# Side-chain swaps in a nanobody against phosphoribosylglycinamide formyltransferase

The target, phosphoribosylglycinamide formyltransferase: MVIKKIAILFSGEGSNLEKLLAALHNQVFEHCQIEVATTICNRPNAAGIEKSRSYGIEPLIIDHTLYGSREAFDEALVEAIHRSGAELTVLAGFMRFLTPYFTQQVKAINLHPSLLPLFKGGNAIKESFDSPMKIAGISVHYVSEELDGGEIIAQRCFEKSEGMNLEDFEAKIHTLEHELLPETVKNLLNRN

The starting nanobody, numbered sequentially along the chain: QLQLVESGGGLVQAGGSLRLSCTASGSTDRMGWFRQGPGKEREFVASIRWSSGSTYYVDSVKGRFTISRDNAKNTLYLQMNSLKSEDTAVYYCAADTLFGIKPYDHWGKGTRVTVSS

Computed backbone of the complex, before any changes:
């Protein structure tokens, strides 16, 4: 059985991290077993840290505030990912903009809470909610040098309900995220 | 299988220049140059995202090395100027593909660059 290793990067609550761990870590599929080789967090007090520990994985804490430049921080990230043996890196609520040093050396995917190429950037949920569009959704894409601009791998959409408030909209977005991201990672790795 | 063939290595005096080439047999997502000096681990030097042409260089070569591509020939170049003795290494062309899961999982055999003082 081929073992395929991933790294997961996160910054906060770790709800997507937890879903990835539950669905993928040490799970056997038709063509491979998936292993989360490392989890990495840039904030020392993030709630996701304990979620990682509950799956037996001590997160690496690489605090961006302790580095003199974005490149120095990214060097530490890349070194940690390479040492873990991870082939694919998953950004699961990772809040840092990554430099070309990282994006040119790591194969990474990111979850963005909009139907890319629409609503790029950090305010995507609110912009999508306020938009006159009748559908909304999420995208999983490869990370490249362009913010939210790498090749799209998978998308999932839903219809905006009349009367839906922002809280309900966010909840729907997060539900789709929790489904699509683990499914996308599995589909990328579980193949001949 | 994607194949990478380097050329252009040789002996050069400090301050001189060399241009390395690497031809790929198929489509790539990223291509780059790595090097391994005597007694050292292999290190990243420079890379290009094939589709966009976006480049990156390590600090030790910025301003001296230029990575470029010729899409029509599927060929990657590394123009190395103002060479220093510490640039002495075997230079490896490396690449990956969009559908591959491993970063830089295809490698050339390397081309030797020796910088004499």
């Amino acid at each position: 059985m081929v073992i395929k290793k991933i790294a997961i990067l996160f910054s906060g609550e770790g709800s997507n991290l937890e879903k990835l761990l539950a669905a993928l870590h040490n799970q056997v599929f038709e063509h491979c077993q998936i292993e989360v080789a490392t989890t990495i967090c840039n904030r020392p007090n993030a709630a996701g840290i304990e979620k990682s520990r509950s799956y037996g994985i001590e997160p690496l804490i690489i605090d961006h505030t302790l580095y003199g430049s974005r490149e120095a921080f990214d060097e530490a990230l890349v070194e940690a990912i390479h040492r873990s043996g991870a082939e694919l890196t998953v950004l699961a609520g990772f809040m840092r903009f990554l430099t070309p040093y990282f994006t040119q050396q790591v194969k990474a995917i990111n979850l963005h809470p909009s139907l890319l190429p629409l609503f790029k950037g950090g305010n995507a949920i609110k912009e999508s909610f306020d938009s006159p569009m009748k559908i909304a959704g999420i995208s999983v894409h490869y990370v490249s040098e362009e913010l939210d601009g790498g090749e799209i791998i998978a998308q999932r959409c839903f219809e905006k309900s009349e009367g839906m408030n922002l809280e309900d909209f966010e909840a729907k977005i997060h539900t789709l995220e929790h489904e699509l991201l683990p499914e996308t990672v599995k589909n990328l790795l579980n193949r001949n | 299988q994607l194949q990478l063939v380097e050329s252009g290595g040789g002996l050069v005096q400090a301050g001189g220049s060399l241009r390395l080439s690497c031809t790929a047999s198929g489509s790539t997502d990223r291509m780059g140059w790595f090097r391994q000096g005597p007694g050292k681990e292999r290190e990243f030097v420079a890379s290009i995202r094939w589709s966009s042409g976006s480049t990156y260089y390590v600090d030790s070569v910025k301003g001296r090395f230029t990575i470029s591509r010729d899409n029509a020939k599927n060929t990657l170049y590394l123009q190395m100027n103002s060479l220093k003795s510490e640039d002495t290494a075997v230079y490896y062309c490396a690449a990956d593909t969009l559908f591959g899961i491993k970063p830089y999982d295809h490698w050339g055999k390397g081309t030797r660059v020796t910088v004499s003082s």

All structures and outcomes here were predicted by computation rather than measured, and real binding may differ.

## Around the target's Gln104 and Glu145

The first mutant had arginine in place of the binder's Ser54, which lay against target Glu145 and hydrogen-bonded through its backbone to target Gln104. Following this swap, the binder was predicted to bind far less tightly. It had no reliable placement on the target, perhaps because arginine was too long for the site. The starting design remained the baseline.

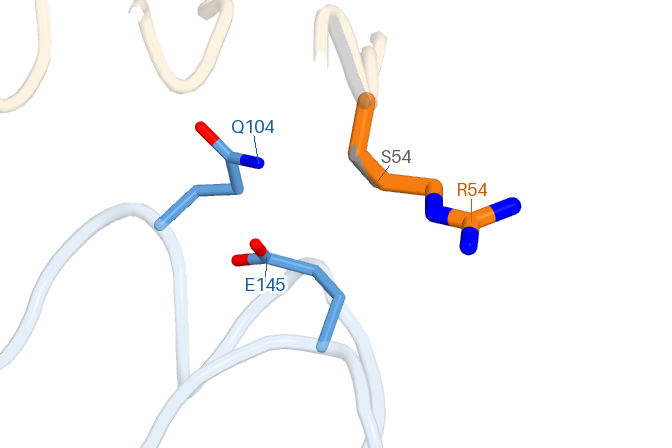
Arginine (orange) in place of Ser54 (gray), overlaid on the baseline pose, with target Gln104 and Glu145 (blue). These views use one predicted model apiece and draw its polar contacts as dashes; the description keeps to bonds found in a majority of the models.

Next came serine in place of Arg30, which hydrogen-bonded to the target backbone at Thr103 and Val106 and rested on Gln104. With this swap, the modelled complex seemed much more loosely bound. No convincing arrangement emerged, probably because serine could not reach the backbone that arginine had held.

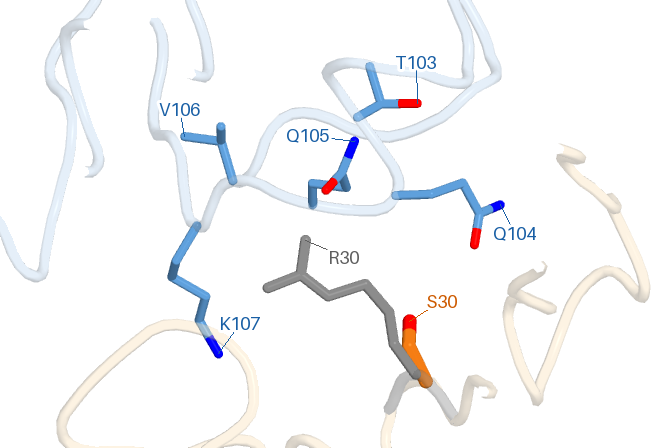
Serine in place of Arg30, overlaid on the baseline pose, with target Thr103 through Lys107.

Phenylalanine was tried in place of Thr55, which only grazed target Gln104, and the call on predicted binding was favorable. The new ring itself just brushed target Pro100 and Gln104, but the binder's neighboring Tyr56 now lay against target Glu71 and hydrogen-bonded to it. The benefit may therefore have been indirect, outweighing a new close approach between the negative charges of binder Asp59 and target Glu71. This mutant became the baseline.

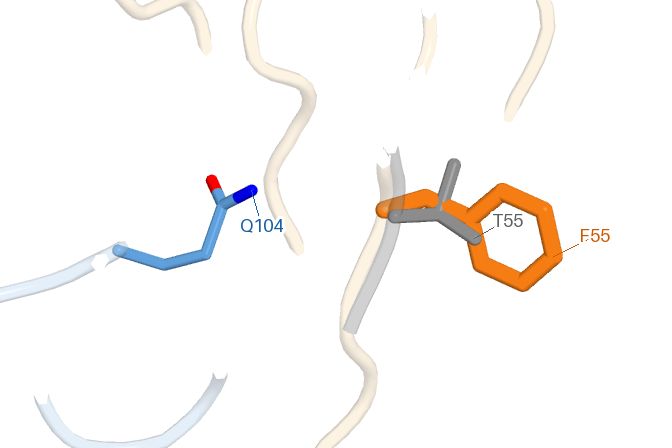
Phenylalanine in place of Thr55, with target Gln104.

The binder then received methionine in place of Ser47, a hydrogen-bond partner of target Gln104. The computed outcome for binding was a steep decline. The binder's position became uncertain, plausibly because methionine added bulk while removing the hydroxyl.

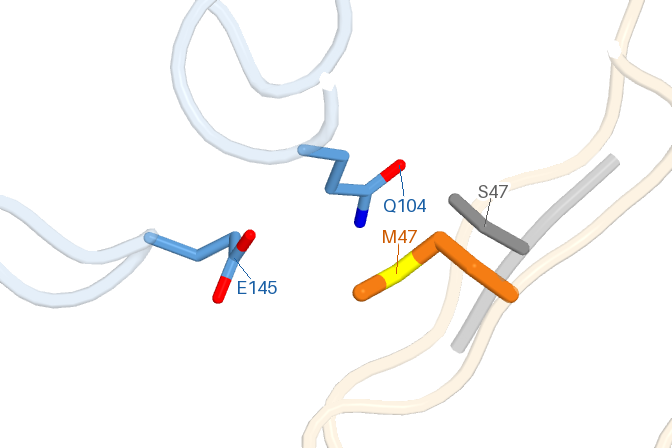
Methionine in place of Ser47, with target Gln104 and Glu145.

Another mutant had histidine in place of Arg49. On the target, that arginine hydrogen-bonded to the Thr103 backbone, lay along Ser144 and Glu145, and formed a salt bridge with the latter. After the swap, the binder was expected to hold on far less tightly. No dependable complex was found. Histidine, shorter and mostly uncharged, likely supplied neither the reach nor the charge.

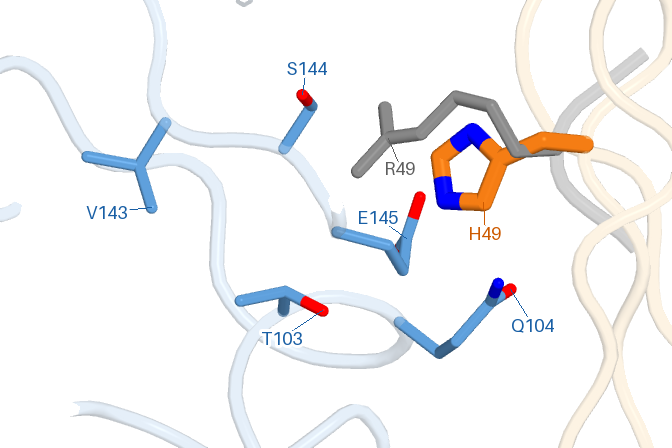
Histidine in place of Arg49, overlaid on the baseline pose, with target Thr103, Ser144 and Glu145.

Glycine went in place of Ser54, which still touched target Glu145 and bonded through its backbone to target Gln104. With glycine, the predicted complex seemed more loosely bound. The backbone bond survived, but the Glu145 contact vanished. Binder Lys102 gained a salt bridge to target Glu87, and binder Asp59 no longer crowded target Glu71, yet these did not compensate. Together with the arginine mutant, this suggested that position 54 suited a small side chain better than a long one or none.

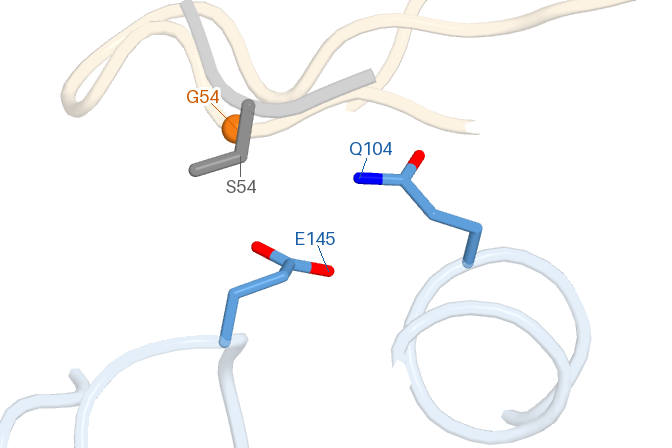
Glycine in place of Ser54, with target Gln104 and Glu145.

## The binder's CDR3 loop and the polar contacts outside it

In CDR3, the third binding loop, lysine was evaluated in place of Ile101, which nestled against target Leu188 and Leu189. The call on modelled binding was strongly unfavorable. The binder could not be placed with confidence, and a charge beside those leucines was a plausible cause.

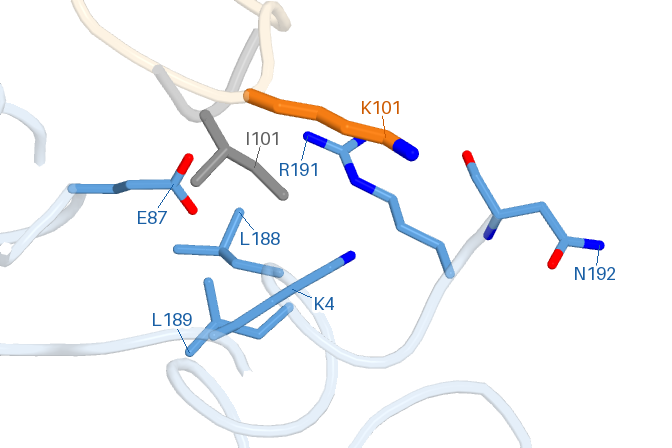
Lysine in place of Ile101, overlaid on the baseline pose, with target Lys4, Glu87, Leu188 and Leu189.

The next swap put phenylalanine in place of Leu98, whose side chain met target Tyr142 and Glu151 while its backbone hydrogen-bonded to target Lys107 and Tyr142. The predicted result was a decline in binding. The ring kept the packing partners, but the backbone bonds were lost, and a new salt bridge from binder Asp29 to target Lys107 did not make up the difference. The larger side chain may have nudged the loop out of register.

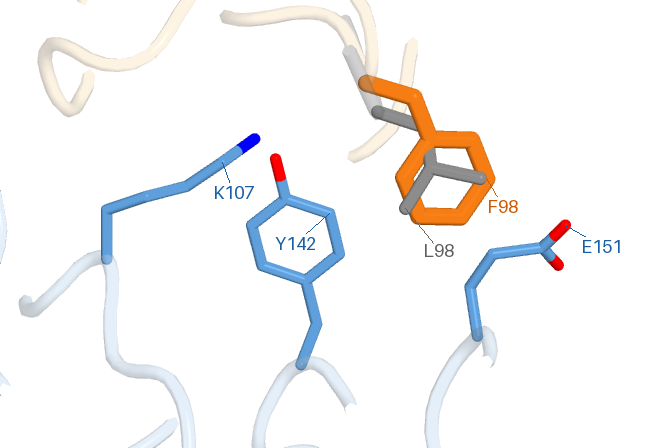
Phenylalanine in place of Leu98, with target Lys107, Tyr142 and Glu151.

Outside the loop, histidine went in place of Ser47, which hydrogen-bonded to target Gln104. Following this swap, the binder was predicted to bind much less tightly. His47 bonded to target Glu145 instead, and the binder shifted. Its Arg30 lost hold of target Gln104 and Val106, and its Phe44 slid from target Gln105 to Gln104. Target Glu151 gained a hydrogen bond from binder Ser51 but also a like-charged neighbor in binder Asp29. As with methionine, position 47 seemed short of room.

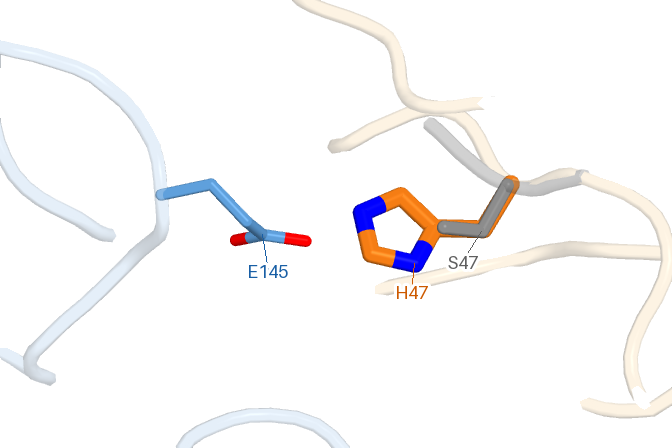
Histidine in place of Ser47, with the baseline binder overlaid on the mutant's pose beside target Glu145.

Glutamine was then put in place of Arg30, which lay on target Gln104 and bonded to the target backbone at Thr103 and Val106. With glutamine, the computed complex appeared far more loosely bound. It lacked a trustworthy arrangement. Glutamine can donate hydrogen bonds, so arginine's length or charged tip probably mattered too.

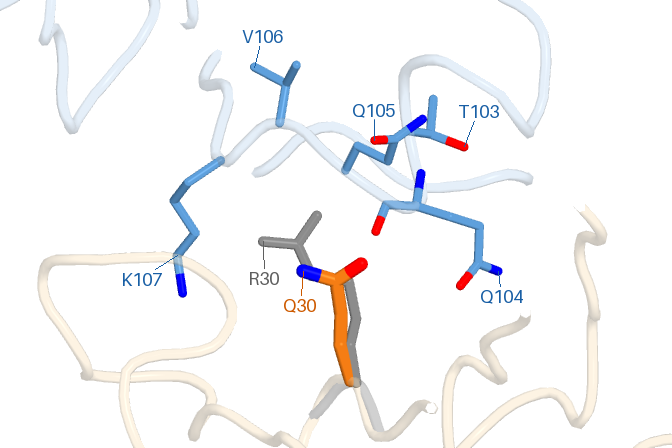
Glutamine in place of Arg30, overlaid on the baseline pose, with target Thr103 through Lys107.

## CDR3 along the target's Lys107 and Arg191

Tryptophan was assessed in place of Phe99, whose backbone hydrogen-bonded to target Arg191, and the verdict on predicted binding was favorable. Trp99 kept that bond and also settled against target Tyr142, Glu151 and Ile153. Its broader ring system likely covered strand surface that phenylalanine had missed. This mutant, carrying Phe55 and Trp99, became the baseline.

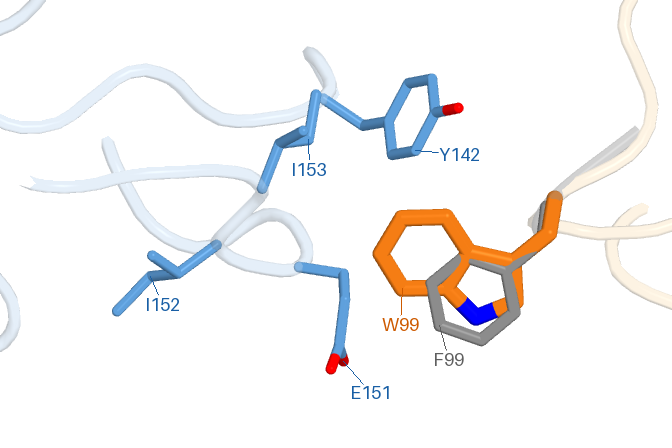
Tryptophan in place of Phe99, with target Tyr142, Glu151, Ile152 and Ile153.

The binder next took arginine in place of Ile101, which by then touched target Lys4, Glu87, Leu189 and Arg191. The expected outcome for binding was a sharp decline. As with lysine, no reliable placement emerged. A long, positive side chain probably suited neither the leucine nor the nearby positive residues, despite the presence of Glu87.

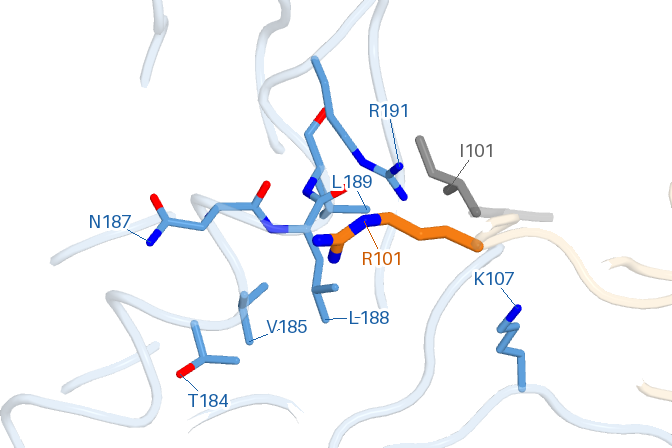
Arginine in place of Ile101, overlaid on the baseline pose, with target Lys107, Leu188, Leu189 and Arg191.

Serine went in place of Gly100, whose backbone hydrogen-bonded to target Lys107. After this swap, the binder was modelled as binding far less tightly. Ser100 only skimmed target Lys107 and Arg191, and binder Leu98 also lost its backbone bond to Lys107. Binder Trp99 came away from target Tyr142, and binder Tyr56 stopped packing against target Glu71. Glycine may have allowed a loop shape or close approach that serine could not.

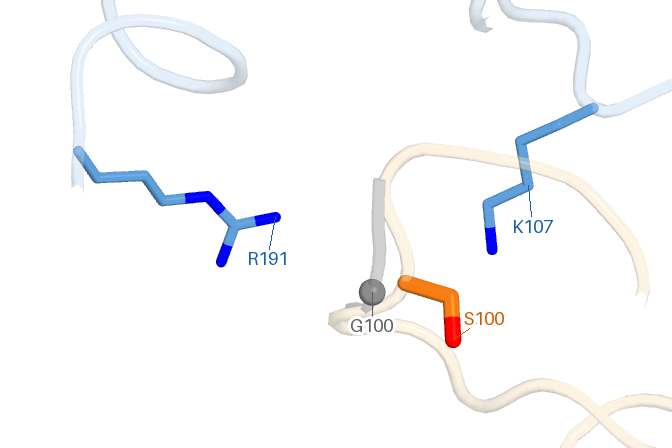
Serine in place of Gly100, with target Lys107 and Arg191.

Another mutant carried arginine in place of Leu98, which pressed on target Tyr142 and Glu151 and made backbone bonds to target Lys107 and Tyr142. With arginine, the predicted complex looked much more loosely bound. Arg98 traded those contacts for a salt bridge to Glu151. Packing was lost between binder Trp99 and target Tyr142 and Ile153, and between binder Tyr56 and target Glu71, while binder Arg30 neared the like charge of target Lys107. Both replacements of Leu98 had cost its backbone bonds, suggesting that leucine helped seat the loop.

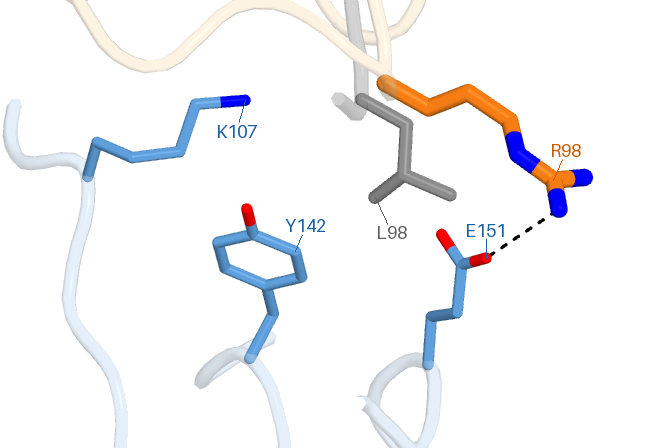
Arginine in place of Leu98, with target Lys107, Tyr142 and Glu151.

## Beside the target helix bearing Gln104

Isoleucine was evaluated in place of Phe55, which made only glancing contact with target Gln104. The call on computed binding was strongly unfavorable. The binder's position became uncertain, which so faint a contact did not explain. Threonine and isoleucine both branch next to the backbone, so phenylalanine may have supported the local shape better.

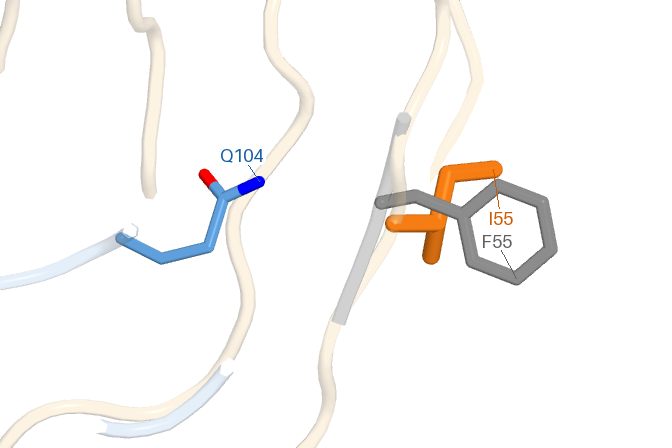
Isoleucine in place of Phe55, with target Gln104.

The binder was also given asparagine in place of Arg30, which still rested on target Gln104 and bonded to the target backbone at Thr103 and Val106. The predicted outcome was a large decline in binding. No credible complex emerged, and like serine and glutamine, asparagine presumably lacked arginine's reach and charged tip.

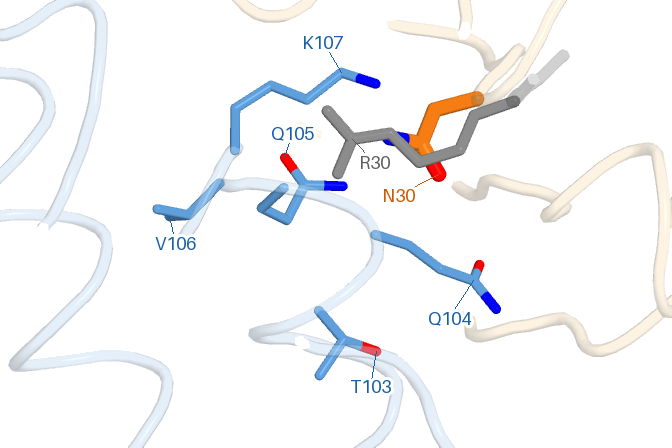
Asparagine in place of Arg30, with target Thr103 through Lys107.

## The whole interface

The best design had phenylalanine in place of Thr55 and tryptophan in place of Phe99. It was predicted to bind far better than the starting nanobody, although confidence in its modelled interface was only moderate.

Its sequence: QLQLVESGGGLVQAGGSLRLSCTASGSTDRMGWFRQGPGKEREFVASIRWSSGSFYYVDSVKGRFTISRDNAKNTLYLQMNSLKSEDTAVYYCAADTLWGIKPYDHWGKGTRVTVSS

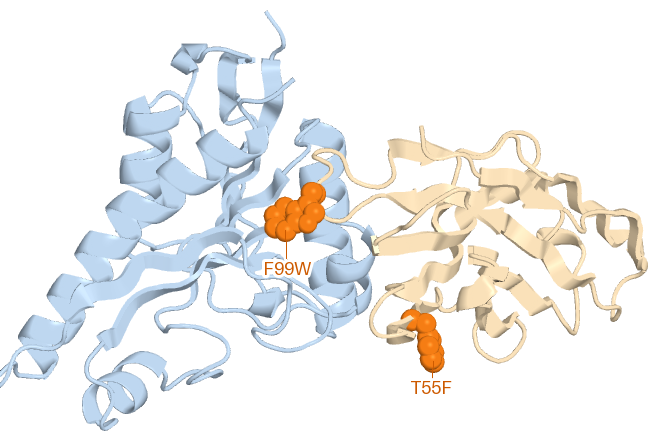
The final complex, with the target pale blue, the binder pale orange, and the binder's Phe55 and Trp99 side chains as orange spheres.

Around the target's Thr103, Gln104 and Glu145, the predictions favored arginines at binder positions 30 and 49 to reach the target backbone, with Arg49 also pairing with Glu145. They favored small serines at 47 and 54, and phenylalanine at 55 beside a Tyr56 that engaged target Glu71.

In CDR3, they favored leucine at 98 and glycine at 100, with backbones bonded to target Lys107, a broad tryptophan at 99 against target Tyr142, Glu151 and Ile153, and nonpolar isoleucine at 101.

They disfavored shortening either arginine, enlarging either serine, removing the side chain at 54 or adding one at 100, and placing positive charge at 101. At 98, neither a ring nor a new salt bridge made up for lost backbone hydrogen bonds.